# Fitting a helical minibinder to methionine–tRNA ligase

How can a helical protein cover nonpolar side chains when they lie among charged groups that need water or a polar partner? This site on methionine–tRNA ligase from the Patescibacteria group poses that problem, with strands and loops that mix hydrophobic, acidic and basic residues. No experiments inform this account: the structures and binding outcomes are all computed predictions.

Target sequence: MDKKPTITIDDFAKLDIRVGKIIAAEKIPDTDKLIKFSVDLGEEAPRQILSGIAEHFPDPLTLVGKLVPVITNLAPRTIRGHESNGMIMYAVGLPGQGEGENFTTLEPGKEIAVGTLVR

Starting 68-residue minibinder: SREEEAYDAIKGAIFSRMSAAYQKGKLSGEEKRMLYGEAAFLLGLAERFGDEDIARFLRRFMAYLARQ

The predicted pose of the binder on its target:
């Protein structure tokens, strides 16, 4: 993967990244790769977020209960009729380095409240 | 188990409806009643399964709906 261009701290500050807890996860039927998550970010309702990562998590229920970083201020997307209102961040293996074995969640080093800012 | 699988499926479907309704914005009285009923039903299941994270979340959501 080629390096992206240099940005400023002000560019990074545009992202609203928060800790969320996965409270539901299921593979979307009739898709190859989509997992549908419900994420508690401390907001009034859960966030529905889609990730195309099913090949790395054959049992998505193993992700329920995990605290993960979520980009919360991306424009909504609709994929296969399902709305996605954020992006869960993962550690992604480089091409040719056993990508499937080097794909995992990023979790806080200790228990922390949902909605906590990530900067 | 089959009961746990049903719980997980019901949980996902109800949370998806909550998320969609919240993103839509202002809710009608009928929509609020439906979501409140679904939340109360799921809360009963969450308590039966000892799912305290979900139970706490559902109580918070129901309180939010009551303020609307």
């Amino acid at each position: 993967m080629d390096k992206k261009p240099t940005i400023t701290i002000d560019d990074f500050a545009k992202l609203d990244i928060r800790v969320g807890k996965i409270i539901a996860a299921e593979k979307i039927p009739d898709t190859d790769k989509l997992i549908k998550f419900s994420v508690d970010l401390g907001e009034e309702a859960p966030r529905q977020i889609l990730s195309g990562i099913a090949e790395h998590f054959p049992d998505p229920l193993t992700l329920v209960g995990k605290l993960v970083p979520v980009i919360t201020n991306l424009a909504p997307r609709t994929i296969r009729g399902h709305e996605s209102n954020g992006m869960i961040m993962y550690a992604v293996g480089l091409p040719g380095q056993g990508e499937g074995e080097n794909f995992t969640t990023l979790e806080p080093g200790k228990e922390i409240a949902v909605g906590t800012l990530v900067r | 188990s089959r009961e746990e699988e049903a719980y997980d499926a019901i949980k996902g479907a109800i949370f998806s409806r909550m998320s969609a309704a919240y993103q839509k914005g202002k809710l009608s009285g009928e929509e609020k009643r439906m979501l409140y009923g679904e939340a109360a039903f799921l809360l009963g299941l969450a308590e039966r399964f000892g799912d305290e994270d979900i139970a706490r979340f559902l109580r918070r959501f129901m309180a939010y709906l009551a303020r609307q």

The binder meets the target through helices 1 and 3. Each trial mutates the current lead, the best design so far, and is compared with it.

## Trial 1

Binder S16, in helix 1, hydrogen-bonds to target K36 and Q48. Is the variant with S to L at position 16 expected to keep, gain or lose binding?

Result: Likely to keep it, so the current lead stays. Leucine rests against target A24, E26 and K36, while neighboring contacts rearrange. The new packing may offset the lost hydrogen bonds.

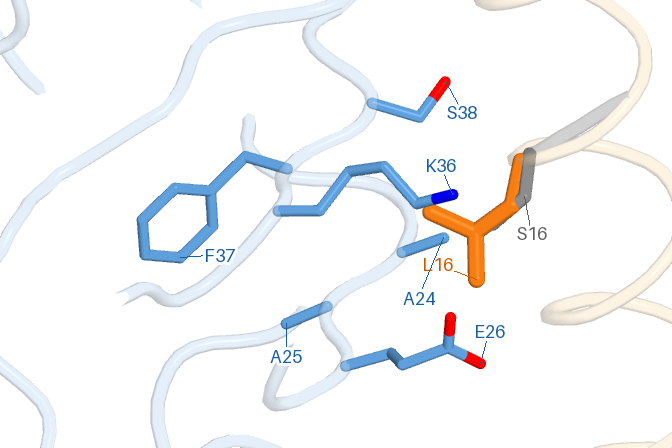
S to L at position 16, with the old side chain gray, the new one orange, and target residues including A24, E26 and K36 blue. These views use one predicted model apiece and draw its polar contacts as dashes; the discussion ignores those that don't recur across predictions.

## Trial 2

Binder R60, in helix 3, forms a salt bridge with target D40. Does R to E at position 60 outperform the current lead in predicted binding?

Result: No, it is predicted to underperform badly. No reliable bound arrangement emerges, probably because the charge reversal turns attraction to D40 into repulsion.

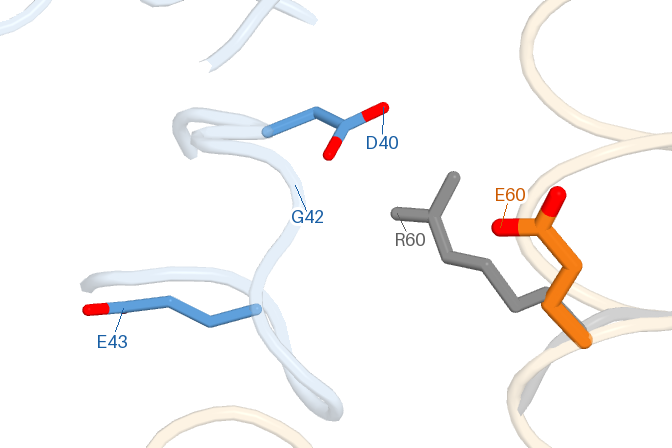
R to E at position 60, with target D40, G42 and E43.

## Trial 3

Binder Y22, in helix 1, hydrogen-bonds to target E44 and lies against E44 and A45. Binder F49, in helix 2, makes no lasting target contact. Do Y to H at position 22 and F to M at position 49 make a stronger predicted binder?

Result: Yes, it is predicted to be stronger and becomes the current lead. Histidine keeps the packing without the hydrogen bond, and methionine stays off the interface. These contacts do not explain the gain, and neither mutation can be credited alone.

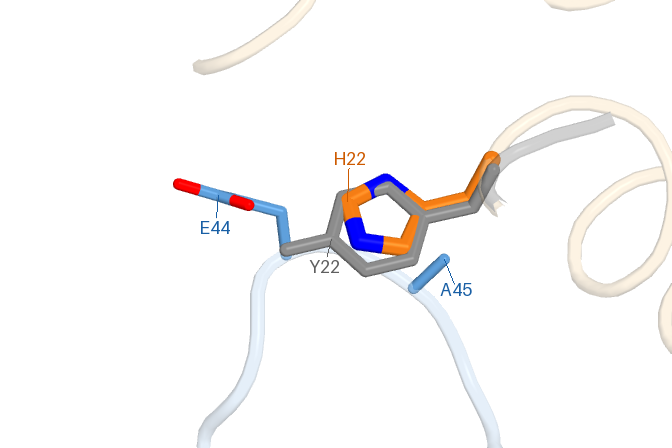
Y to H at position 22, with target E44 and A45.

## Trial 4

Binder F15, in helix 1, nestles among target I23, A24, S38 and P46, while binder R60 pairs with target D40. Do F to A at position 15 and R to H at position 60 improve modelled complementarity?

Result: No, predicted binding worsens sharply, and the binder's placement becomes uncertain. Alanine probably leaves a gap, and the shorter, mostly neutral histidine is a poor salt-bridge partner.

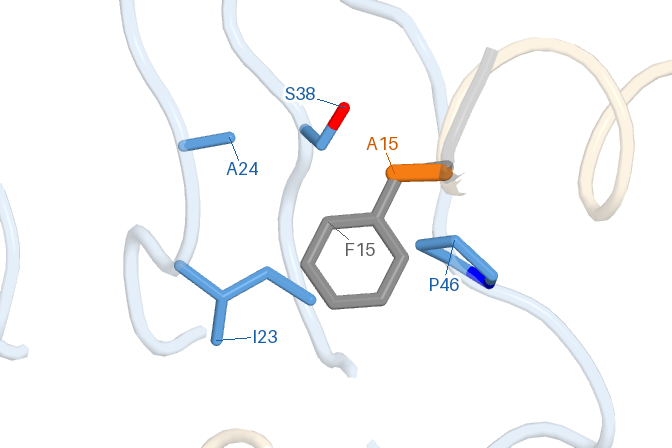
F to A at position 15, with target I23, A24, S38 and P46.

## Trial 5

Binder F15 covers the patch around target I23, and binder S16 hydrogen-bonds to target K36 and Q48. Would F to P at position 15 and S to K at position 16 be expected to hurt binding?

Result: Yes, they are predicted to hurt severely, leaving no well-defined complex. Proline removes the aromatic ring and may distort helix 1, while lysine may repel target K36.

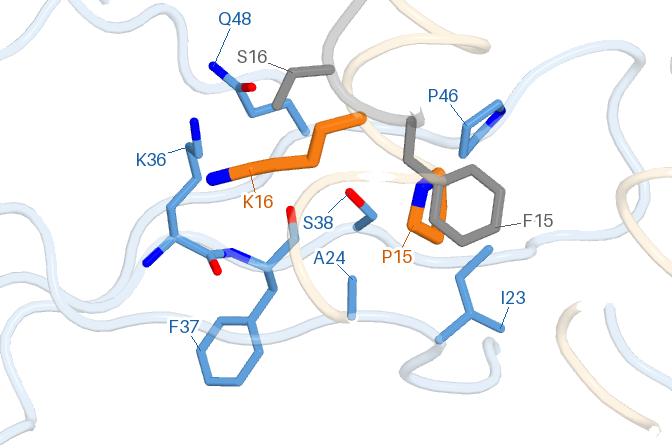
F to P at position 15 and S to K at position 16, with target I23, K36, P46 and Q48.

## Trial 6

Binder I54, in helix 3, leans on target I23. Should we expect the variant with I to V at position 54 to keep, gain or lose binding?

Result: Likely to gain a great deal, and it becomes the current lead. Valine only grazes I23, while binder R60 gains contact with target G42. The smaller side chain may let helix 3 settle more comfortably.

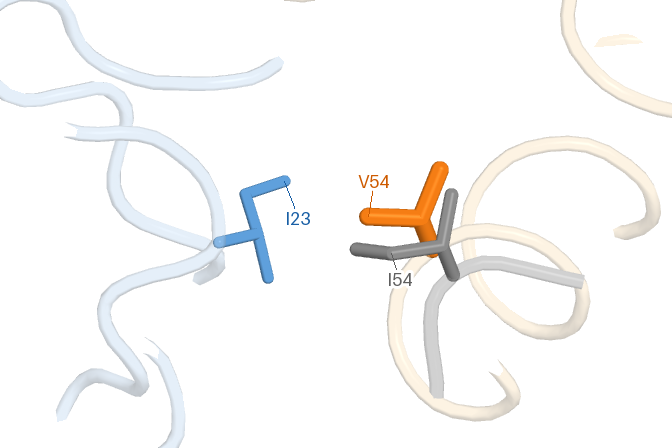
I to V at position 54, with target I23.

## Trial 7

Binder F57, in helix 3, covers target I23, D40, A45 and P46. Binder R60 engages target D40, G42 and the E43 backbone. Do F to E at position 57 and R to N at position 60 outperform the current lead in predicted binding?

Result: No, the variant is predicted to fall far short and cannot be placed reliably. Glutamate would put negative charge beside D40 just as asparagine removes the salt bridge.

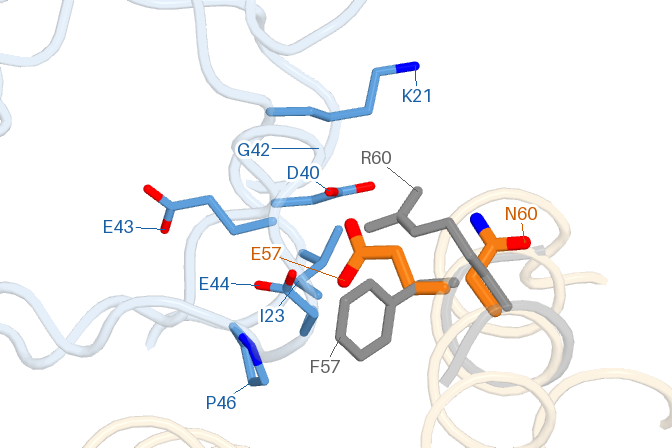
F to E at position 57 and R to N at position 60, with target I23, D40, E43 and P46.

## Trial 8

Binder G44, in helix 2, has no consistent target contact. Does G to R at position 44 make a stronger predicted binder?

Result: No, it is expected to bind about as well and is not kept. Arginine finds no steady partner either, which probably explains the tie.

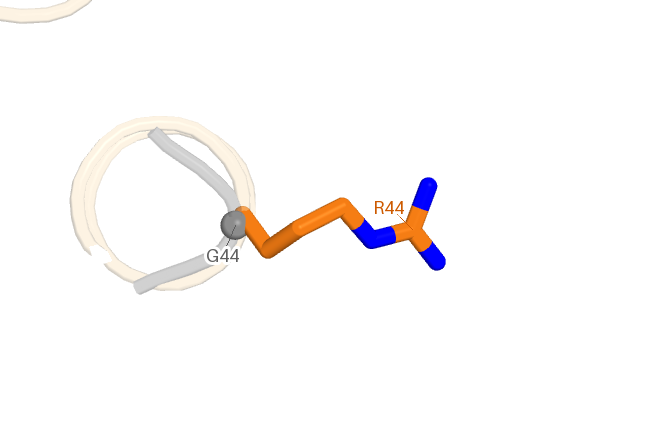
G to R at position 44, with no target residue near enough to draw.

## Trial 9

Binder S19, in helix 1, hydrogen-bonds to the target's P46 backbone, and binder R60 contacts target D40, G42 and E43. Do S to A at position 19 and R to P at position 60 improve the modelled fit?

Result: No, predicted binding worsens greatly, with no dependable binding mode. Neither new side chain can supply the old polar interactions, and proline may also disrupt helix 3.

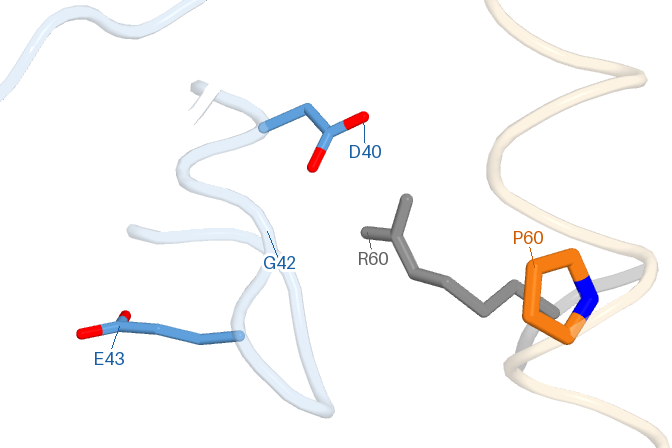
R to P at position 60, with target D40, G42 and E43.

## Trial 10

Binder M18, in helix 1, rests on target P46. Would M to R at position 18 hurt how the binder is predicted to stick?

Result: Yes, it is predicted to hurt greatly, and no clear pose remains. A charged group probably cannot replace methionine against the nonpolar proline ring.

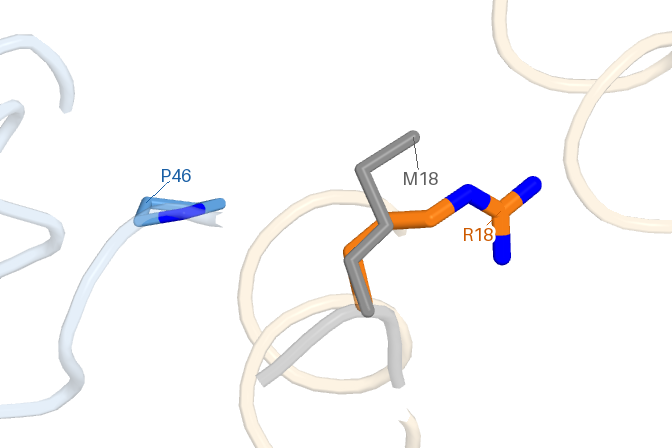
M to R at position 18, with target P46.

## Trial 11

Binder Q23, in helix 1, brushes target E83 and N85, while binder R60 holds target D40, G42 and E43. With Q to Y at position 23 and R to D at position 60, is the design expected to keep, gain or lose binding?

Result: Likely to lose heavily. The binder shifts, tyrosine scarcely reaches target R47, aspartate has no steady partner, and binder H22 stops packing against target E44. Repulsion from target D40 plausibly contributes, as in trial 2.

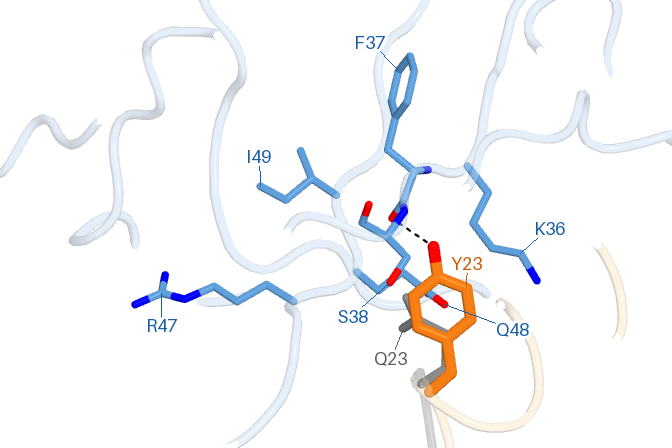
Q to Y at position 23, with target residues including R47 and Q48.

## Trial 12

Binder F57 covers target I23, D40, A45 and P46, while binder A66, also in helix 3, lacks a steady contact. Do F to V at position 57 and A to E at position 66 outperform the current lead in predicted binding?

Result: Yes, the variant is predicted to outperform it, and both mutations carry forward. Valine retains I23, D40 and P46, and glutamate stays off the interface. Target E44 now hydrogen-bonds to binder H22 and packs against binder R60 instead of H22. A smaller hydrophobic residue may permit this adjustment, though neither mutation is tested alone.

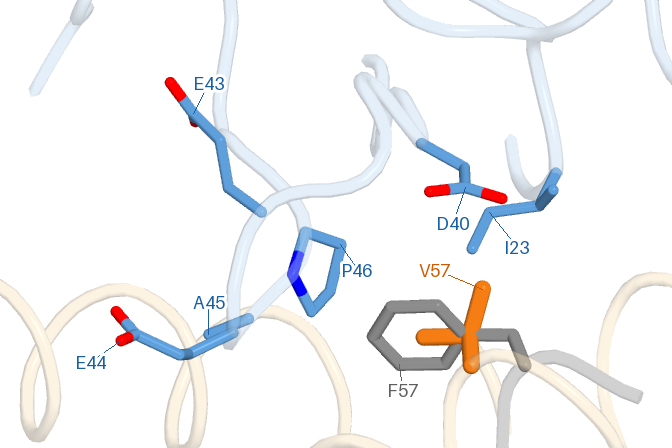
F to V at position 57, with target I23, D40, A45 and P46.

## Trial 13

Binder S19 hydrogen-bonds to the target backbone at P46 and Q48. Binder R67, in helix 3, forms a salt bridge with target E44. Do S to M at position 19 and R to Y at position 67 make a stronger predicted binder?

Result: No, it is predicted to be weaker. Methionine lies against target R47, Q48 and N85, and tyrosine makes no lasting contact. The added packing apparently fails to repay the lost polar interactions.

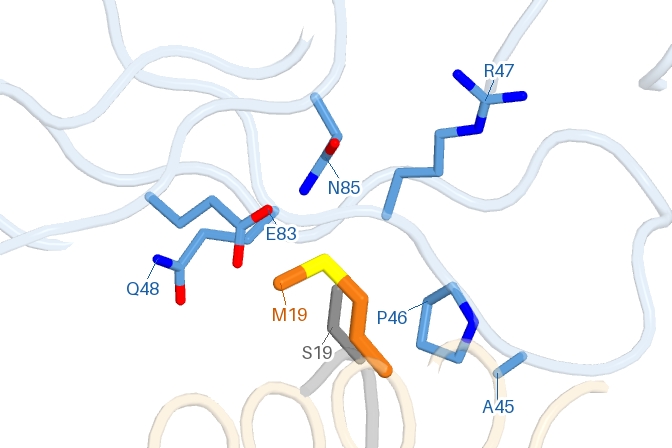
S to M at position 19, with target P46, R47, Q48 and N85.

## Trial 14

Binder F15 sits among target I23, A24, S38 and P46, and binder S16 hydrogen-bonds to target K36 and Q48. Do F to H at position 15 and S to D at position 16 improve modelled complementarity?

Result: No, predicted binding is far worse. Histidine loses A24, aspartate forms a salt bridge with K36 but loses Q48, and binder Q23 loses a hydrogen bond to target E83. Burying more polar groups may cost more than the bridge returns.

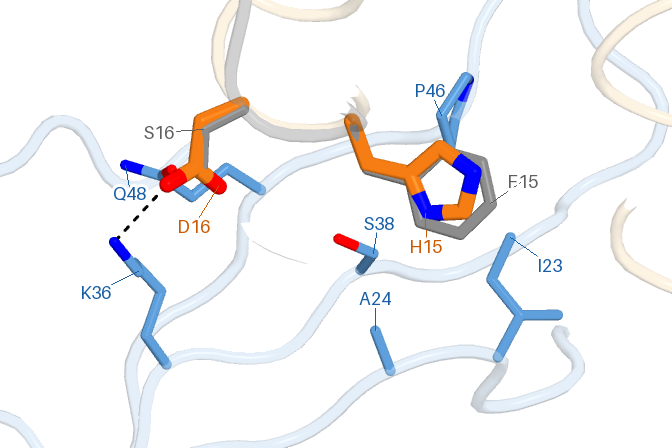
F to H at position 15 and S to D at position 16, with target I23, K36, P46 and Q48.

## Trial 15

Binder Q23 now hydrogen-bonds to target E83 and N85, and binder V57 contacts target I23, D40 and P46. Would Q to H at position 23 and V to S at position 57 be expected to hurt binding?

Result: Yes, they are predicted to hurt. Histidine meets target P76 instead, and serine only skims I23 and P46. Lost hydrogen bonds and thinner packing could both contribute.

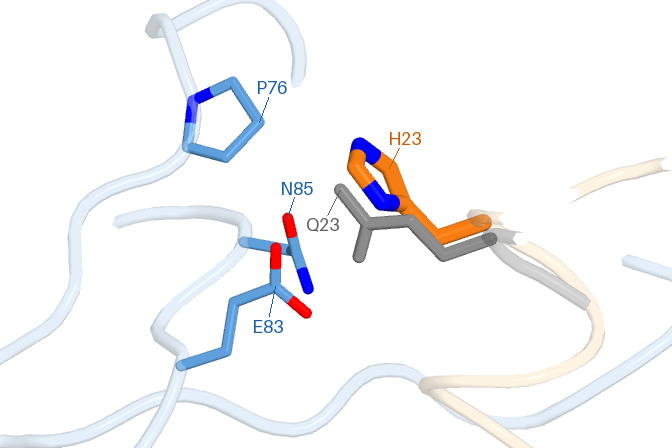
Q to H at position 23, with target P76, E83 and N85.

## Trial 16

Binder D8, in helix 1, touches target L61, and binder Y64, in helix 3, lies against target E44. With D to V at position 8 and Y to F at position 64, is the design expected to keep, gain or lose binding?

Result: Likely to keep it, so the current lead stays. Both contacts persist, although binder Q23 loses its hydrogen bond to target E83. The packing appears to need neither the carboxylate nor the hydroxyl.

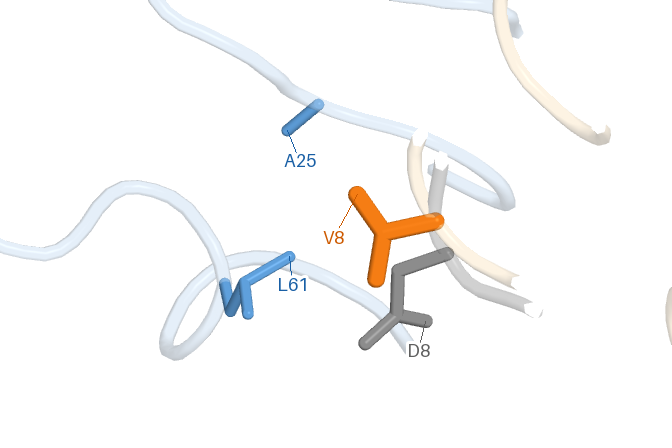
D to V at position 8, with target A25 and L61.

## Which design ranks highest?

The variant from trial 12 does, with far better predicted binding than the start and a confidently modelled interface. It carries Y to H at position 22, F to M at position 49, I to V at position 54, F to V at position 57 and A to E at position 66.

Final sequence: SREEEAYDAIKGAIFSRMSAAHQKGKLSGEEKRMLYGEAAFLLGLAERMGDEDVARVLRRFMAYLERQ

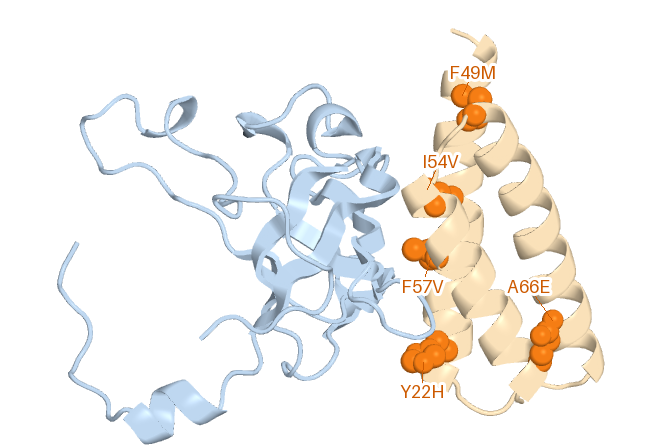
The final complex, with the target pale blue, the binder pale orange, and side chains that differ from the start as orange spheres.

## What does this target want from a binder?

The predictions favor a nonpolar center over target I23 and P46, supplied by binder F15, M18 and V57. More bulk is not always better: valine beats isoleucine at position 54 and can stand in for phenylalanine at 57.

Around that center, they favor arginine at binder position 60, paired with target D40. Every variant lacking it fares far worse, although only glutamate is tested alone. They also favor serine at 19 for the target backbone, glutamine at 23 for target E83 and N85, and binder H22 and R67 beside target E44, all on evidence from paired mutations. Binder positions 8, 16, 44 and 64 tolerate at least some change.

The predictions argue against acidic residues facing target D40, polar or charged residues in the nonpolar center, and proline within the contacting helices.